The target was a LytTR family transcriptional regulator DNA-binding domain-containing protein from Eubacteriales.

Target sequence: MEKFAVKTKNKVYVVKFKDVVFFEKDLRKIIIHMKTGNIEFYGRFTELKPHLDERFLYCHRSYIINMDEIIVMGDGKIYVSSNDCIFFGRETYRKARKKFLRYLSKKFGKII

Starting nanobody, numbered sequentially: QVQLQESGGGLVQPGGSLRLSCSASGSTFSPPIMGWYRQALGKQRELVANILAYGLINYIDSVKGRFTISRDNAKNMVYLQMNSLKPEDTAVYFCNAQIEVGRGAGRAEDYWGQGTQVTVSS

Here is the predicted structure of the unmutated complex.
Amino acid sequence: MEKFAVKTKNKVYVVKFKDVVFFEKDLRKIIIHMKTGNIEFYGRFTELKPHLDERFLYCHRSYIINMDEIIVMGDGKIYVSSNDCIFFGRETYRKARKKFLRYLSKKFGKII
Amino acid sequence: QVQLQESGGGLVQPGGSLRLSCSASGSTFSPPIMGWYRQALGKQRELVANILAYGLINYIDSVKGRFTISRDNAKNMVYLQMNSLKPEDTAVYFCNAQIEVGRGAGRAEDYWGQGTQVTVSS
């Protein structure tokens, strides 16, 4: 099953991977940016990562990005389907781009 | 200090046209994303169209073929040409720009104009 569960104060959410655009770390909270609306919960990326699959790009201590929701990657920026733009420094971007191209190569074979 | 200012709203008959303009002042480079949102009375603000700095455009289905978004990166301007206007297009239209704030890694932050009223009524 391509999903995971998170518990907040009064609710338990079942989150499907396909609905996630990206995760953002904000102090002690993780914000799940979703097509259907955001969920916030207390947690660490180290606890979250074991539940995720290969579509998720681990490019920065504050961001995990669903590569299936990336529209364009260029010029130090990642544009995602939630109408957000995430930007990185040169070295972080270079590493993220390499991982993204490898992911696309596995998924589609050849990049036109 | 970034400021967005809309213009071009007004009252128009069904089938008419309006052109909205928005200027972004206080920024020295092109925002990664600019766009237009609208909010009808009693409804939530919704995206109408956005345009990325390199030109990729997205519209909601209800305006495709009637509205055209464009931007002038040198002037930090975004435009919305609205043709074949319908009563359901009546709303306050807000200019939006996403702007990179800080250094290193981050998420571009949303800035909003004050809104301009568009009313489509006979």

All structures and effects on binding were computed rather than measured, with each ranking reflecting how a predicted interface was judged.

## Mutant 1

The nanobody received A53I in CDR2, and G104M and R107I in CDR3. A53 had no stable contact, and G104 only grazed target F87, F88 and G89. R107 lay against target F22 and D84, formed a salt bridge with E24 and made a backbone hydrogen bond to Y63.

The mutant ranked better than the starting design and became the template. I53 brushed target Y79, M104 made a main-chain hydrogen bond with G89, and I107 rested against F22 and Y63. Nonpolar contact with these aromatic rings may have outweighed the lost salt bridge, although no substitution was tested alone.

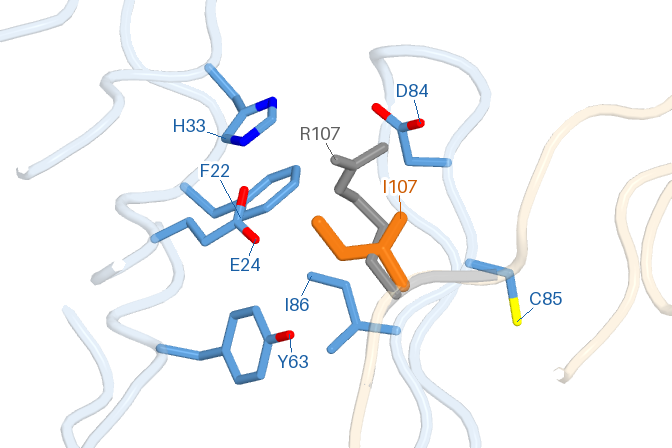
R107I beside target F22, E24 and Y63, with the old side chain gray, the new one orange and target residues blue. In every panel, a dashed line is a polar contact in that particular model; the description keeps to bonds found in a majority of the models.

## Mutant 2

P32F in CDR1 was combined with R103N and G106S. P32 sat against target K77, Y79 and C85, R103 skimmed F87, and G106 shared a main-chain hydrogen bond with F87.

This combination ranked far worse, and no reliable binding mode was predicted. Phenylalanine may have been too bulky at 32, or serine may have disturbed the backbone pairing at 106.

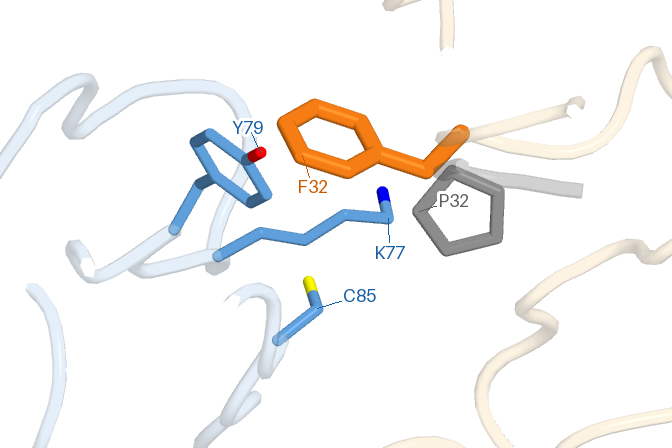
P32F with target K77, Y79 and C85.

## Mutant 3

The substitutions were Y54S, A105Y and I107R. Y54 contacted target V72 and Y79 and hydrogen-bonded to D75 and the G74 backbone. A105 touched target H60 and F88, and I107 touched F22 and Y63.

The result ranked worse than the template. Y105 additionally reached target Y63 and R107 recovered the E24 salt bridge, but S54 made no lasting contact. Losing the tyrosine's ring and hydrogen bonds plausibly cost more than CDR3 gained.

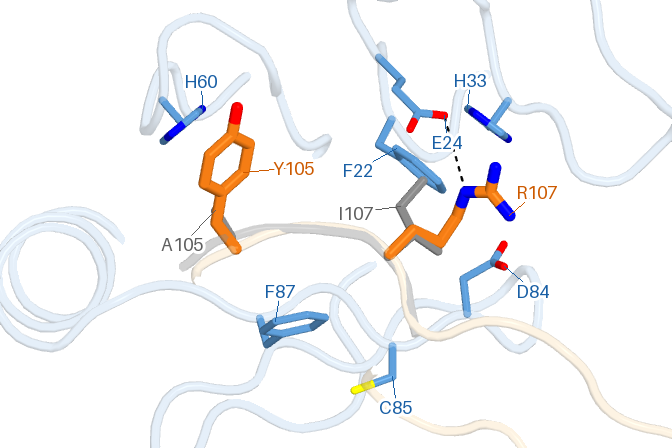
I107R and A105Y near target F22, E24 and H60.

## Mutant 4

M104R, G106V and I107F all fell in CDR3. The main chains of M104 and G106 bonded to target G89 and F87, respectively, while I107 met F22 and Y63.

The mutant ranked far worse and could not be placed on the target with confidence. A branched valine might crowd the close backbone approach at 106, though the other substitutions could have contributed.

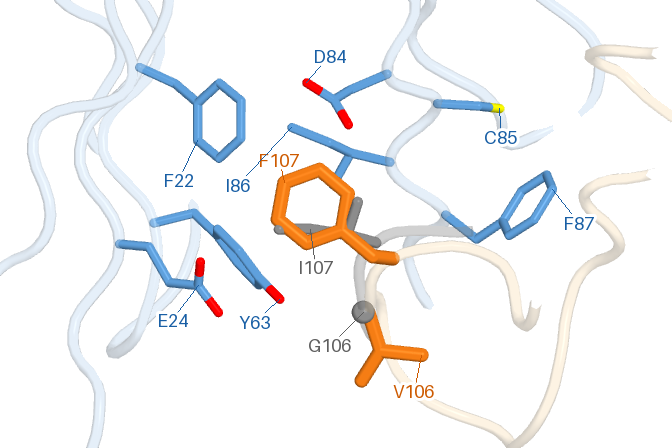
I107F and G106V near target F22, Y63 and F87.

## Mutant 5

I33F accompanied G106R and I107V. In the template, I33 leaned against target Y79, G106 paired with the F87 backbone, and I107 contacted F22 and Y63.

Again the design ranked far worse, with an uncertain orientation. Valine was a modest change from isoleucine, so the added bulk at 106 or 33 seemed the likelier cause.

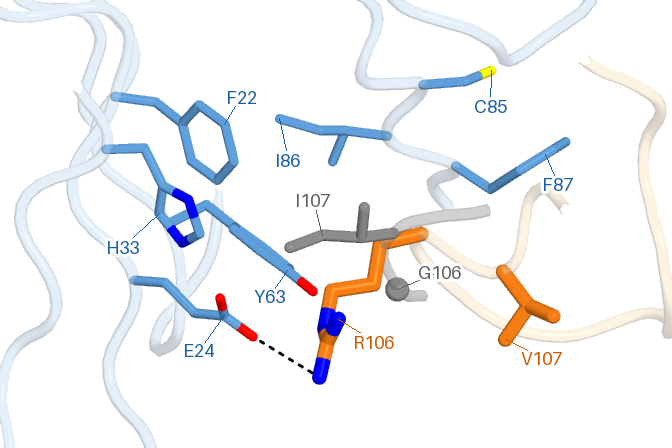
G106R and I107V near target F22, Y63 and F87.

## Mutant 6

P32A, L52I and A108T altered all three CDRs. P32 contacted target K77, Y79 and C85, and L52 contacted Y79. A108 lay against target C85, joined to it by a main-chain hydrogen bond.

This mutant ranked better and replaced the template. A32 kept the proline's partners, I52 also reached target V72, and T108 added a side-chain hydrogen bond to the C85 backbone. Nanobody V101 settled against target F87, while Q98 lost its bond to C85. Threonine's hydroxyl and the wider nonpolar contact at 52 may both have helped.

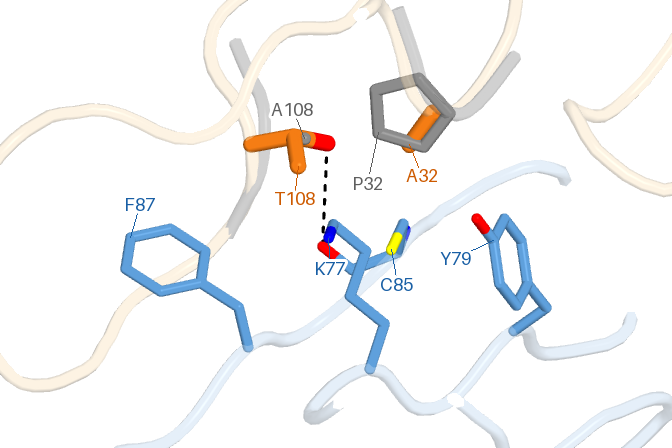
P32A and A108T with target K77, Y79, C85 and F87.

## Mutant 7

N50S in CDR2 was paired with V101T in CDR3. N50 made only marginal contact with target N83 in this template, and V101 rested against target F87.

The pair ranked better and was carried forward as the new template. S50 hydrogen-bonded to target N83, whereas T101 only grazed F87. Nanobody I33 regained contact with target N83 and D84, and framework Y37 recovered its hydrogen bond to N83. The shorter serine may have let that asparagine seat more closely, although V101T could also have contributed.

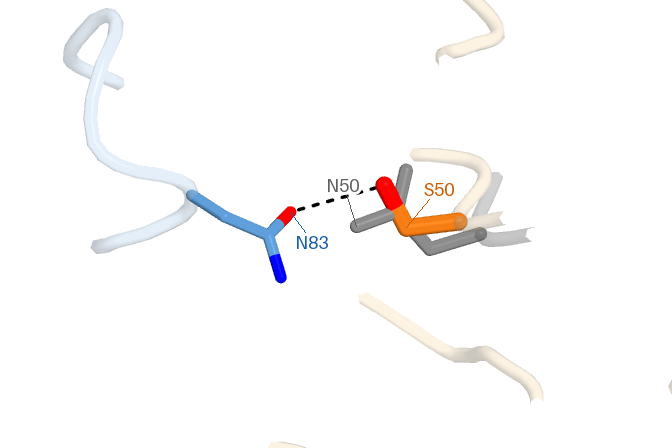
N50S beside target N83.

## Mutant 8

Q98R, G106W and I107E were introduced together. Q98 hydrogen-bonded to the backbone of target N83, G106 to that of F87, and I107 lay against F22 and Y63.

The design ranked far worse, yielding no dependable model of the complex. Tryptophan probably lacked room at 106, and glutamate at 107 might have been repelled by target E24 and D84.

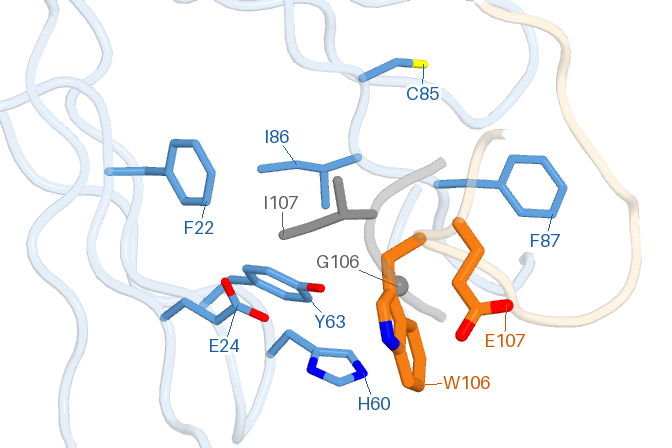
G106W and I107E near target F22, E24, Y63 and F87.

## Mutant 9

The substitutions were I33V, I52L and Y54F. I33 contacted target Y79, N83 and D84. I52 and Y54 both met target V72 and Y79, with Y54 also hydrogen-bonding to D75.

Conservative as they were, these changes ranked far worse. V33 retained only target Y79, L52 kept its partners, and nanobody A32 lost contact with target C85. F54 lay against target V72, G74, D75 and Y79 but had no hydroxyl to offer D75. That missing bond and the shorter reach at 33 were plausible causes, though they hardly explained so large a drop.

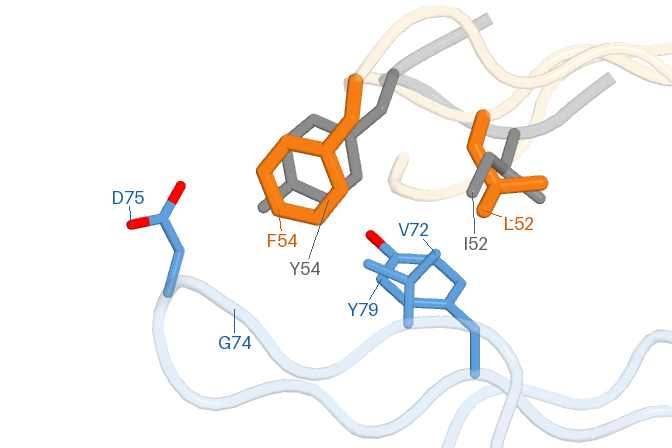
Y54F and I52L with target V72, G74, D75 and Y79.

## Mutant 10

A32P and M104G restored two starting residues, alongside T108P. A32 touched target K77, Y79 and C85, M104 bonded to the G89 backbone, and T108 engaged C85 through both main chain and side chain.

The mutant ranked worse. P32 and G104 preserved their predecessors' contacts, so the G89 bond did not require methionine. P108 touched target C85 and F87 but no longer hydrogen-bonded to C85. Proline has neither a backbone NH nor a hydroxyl, which likely contributed to the decline.

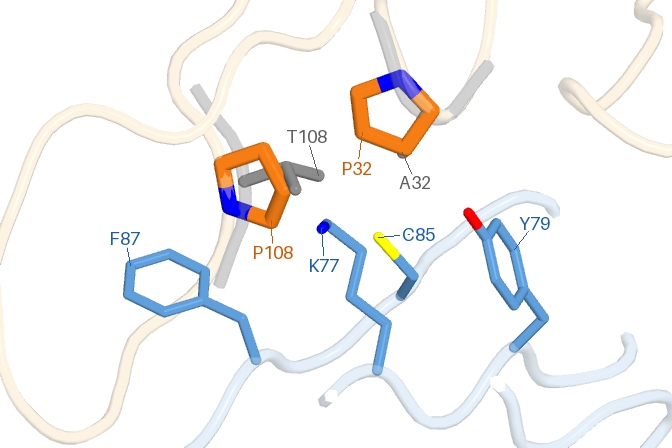
A32P and T108P with target K77, Y79, C85 and F87.

## Mutant 11

M104P, A105G and I107R replaced residues that engaged, in turn, the backbone of target G89, the rings of H60 and F88, and those of F22 and Y63.

Together they ranked worse. P104 and G105 only skimmed target F87, F88 and G89. R107 contacted F22 and Y63, made a backbone hydrogen bond to Y63 and formed salt bridges with E24 and D84. These charge pairs apparently did not make up for the looser fit at 104 and 105.

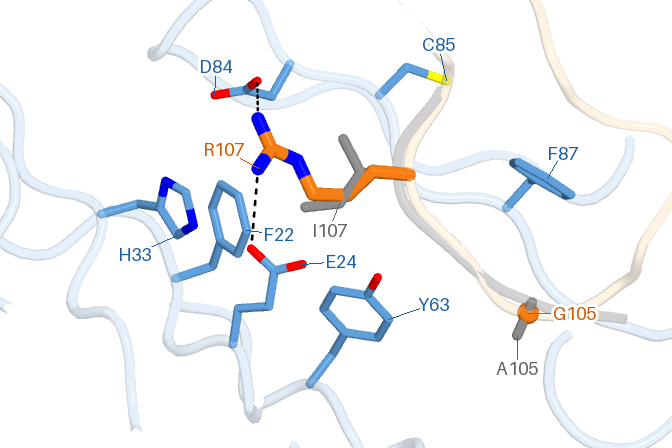
I107R and A105G near target F22, E24, D84 and F87.

## Mutant 12

S50G was combined with A105S and T108F. S50 hydrogen-bonded to target N83, A105 sat against H60 and F88, and T108 was bonded to C85.

The outcome ranked far worse, and the nanobody's position was left unresolved. Phenylalanine may have been too large where the backbones met at 108, and glycine removed the hydroxyl at 50.

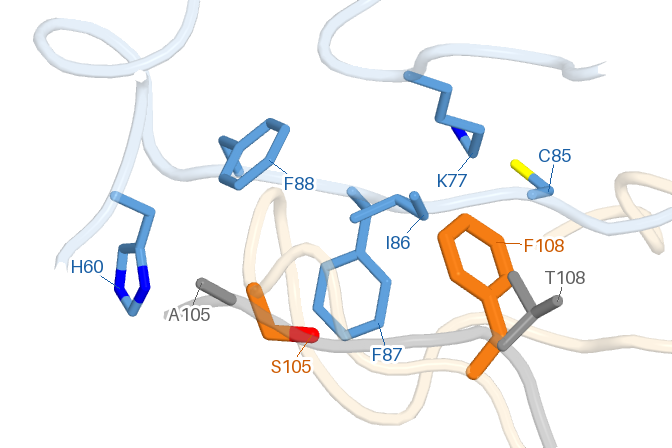
T108F and A105S, overlaid on the template's pose, near target H60, C85 and F88.

## Mutant 13

This mutant carried A32F, T101L and G106W. A32 contacted target K77, Y79 and C85, T101 brushed F87, and G106 paired with the F87 backbone.

It ranked far worse, with no convincing docked arrangement. As in mutant 2, both 32 and 106 had been enlarged, so crowding at either could have been responsible.

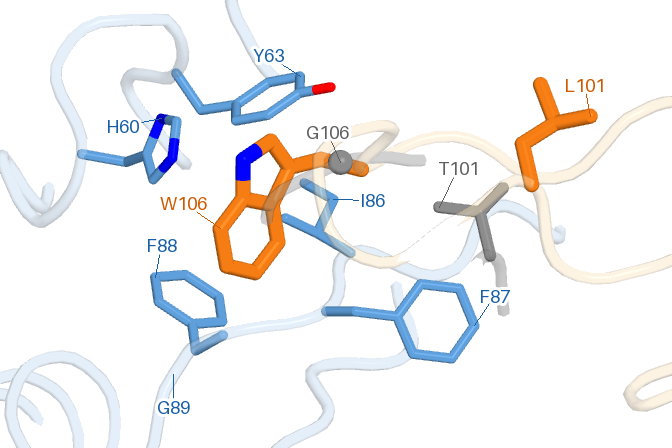
G106W and T101L near target I86, F87 and F88.

## Mutant 14

Y54K, E100I and G106L were made next. Y54 contacted target V72 and Y79 and bonded to D75. E100 lay against target K77 and F87, forming a salt bridge with K77, and G106 bonded to the F87 backbone.

The mutant ranked far worse, and its placement was unreliable. The cause could not be singled out, since an aromatic contact, a charge pair and the glycine had all been given up.

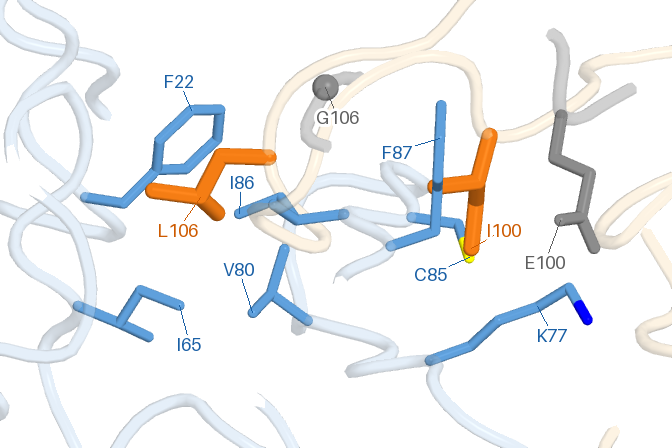
G106L and E100I, overlaid on the template's pose, near target K77, I86 and F87.

## Mutant 15

I33V joined I107W and T108M. I33 touched target Y79, N83 and D84, I107 touched F22 and Y63, and T108 hydrogen-bonded to C85.

This design ranked far worse, without a well-defined complex. Larger residues at 107 and 108 may have pushed CDR3 off the target strand, although I33V, shared with mutant 9, was also suspect.

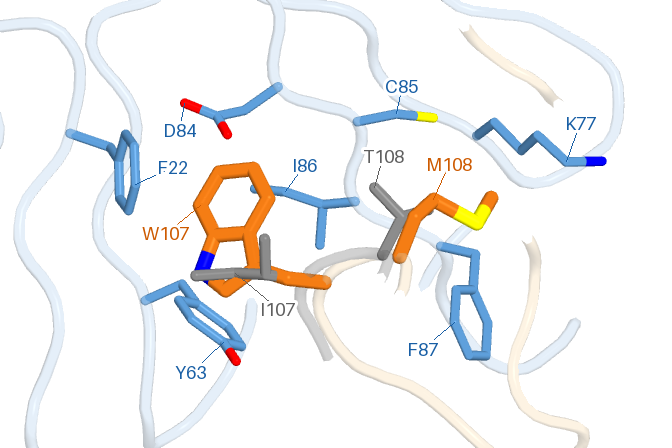
I107W and T108M near target F22, Y63 and C85.

## Mutant 16

T101R and A105G were introduced into CDR3. T101 lightly touched target F87, and A105 rested against H60 and F88.

The pair ranked worse. R101 remained peripheral, while G105 lost target H60 and only grazed F87 and F88. As in mutant 11, removing the alanine methyl probably loosened the fit, though an effect of the arginine could not be excluded.

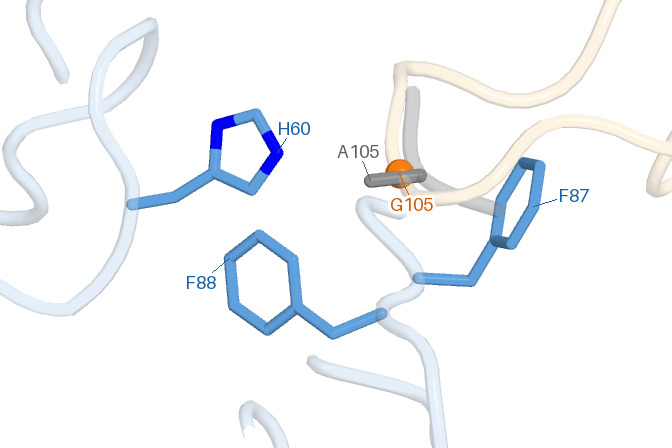
A105G with target H60, F87 and F88.

## Mutant 17

A32V, I33D and S50D altered CDR1 and CDR2. A32 met target K77, Y79 and C85, I33 met Y79, N83 and D84, and S50 hydrogen-bonded to N83.

The mutant ranked far worse, and no trustworthy complex emerged. The aspartates may have been unfavorably buried or repelled by target D84, while D33 also gave up a nonpolar surface facing Y79.

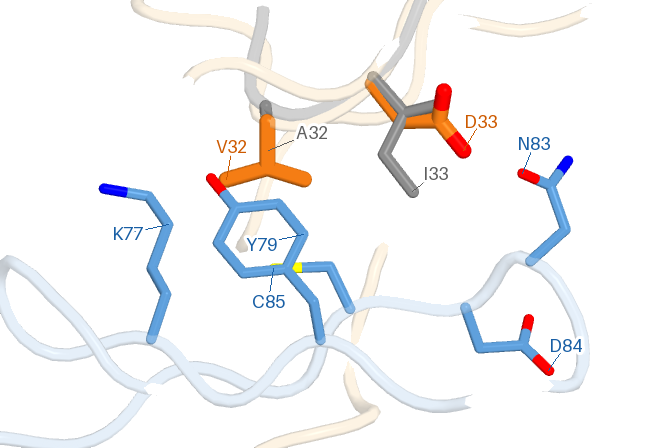
I33D and A32V, overlaid on the template's pose, near target Y79, N83 and D84.

## The best design and the target's preferences

Mutant 7 was the best design overall. It carried P32A, N50S, L52I, A53I, V101T, G104M, R107I and A108T, ranked far better than the starting nanobody and had a confidently predicted interface.

Final sequence: QVQLQESGGGLVQPGGSLRLSCSASGSTFSPAIMGWYRQALGKQRELVASIIIYGLINYIDSVKGRFTISRDNAKNMVYLQMNSLKPEDTAVYFCNAQIETGRMAGITEDYWGQGTQVTVSS

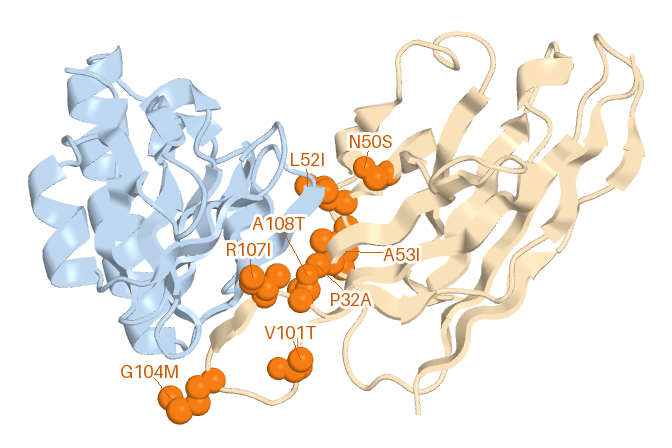
The whole final complex, with the target pale blue, the nanobody pale orange and side chains differing from the start as orange spheres.

Because substitutions were always made in groups, the preferences at individual positions remained inferences. The predictions favored a CDR3 running closely along the target backbone, with nanobody positions 104, 106 and 108 hydrogen-bonded to target G89, F87 and C85. Glycine was the safest choice at 106, since every mutant replacing it ranked far worse. Position 108 suited a small residue with a free backbone NH, preferably threonine. Alanine at 105 fitted against target H60 and F88, and isoleucine at 107 against F22 and Y63. Arginine at 107 offered salt bridges, but neither mutant restoring it ranked better.

Around target Y79, the predictions favored a small residue at nanobody position 32, isoleucine at 33 and 52, and tyrosine at 54, whose ring met target V72 and Y79 while its hydroxyl reached D75. Target N83 was best served by hydrogen bonds from nanobody S50, Y37 and Q98, and target K77 by the salt bridge from E100. The changes to avoid, on these predictions, were any side chain at 106, bulk at 32, 107 or 108, proline at 104 or 108, glycine at 105, shortening of I33, loss of the Y54 hydroxyl, and acidic residues facing the region around target D84.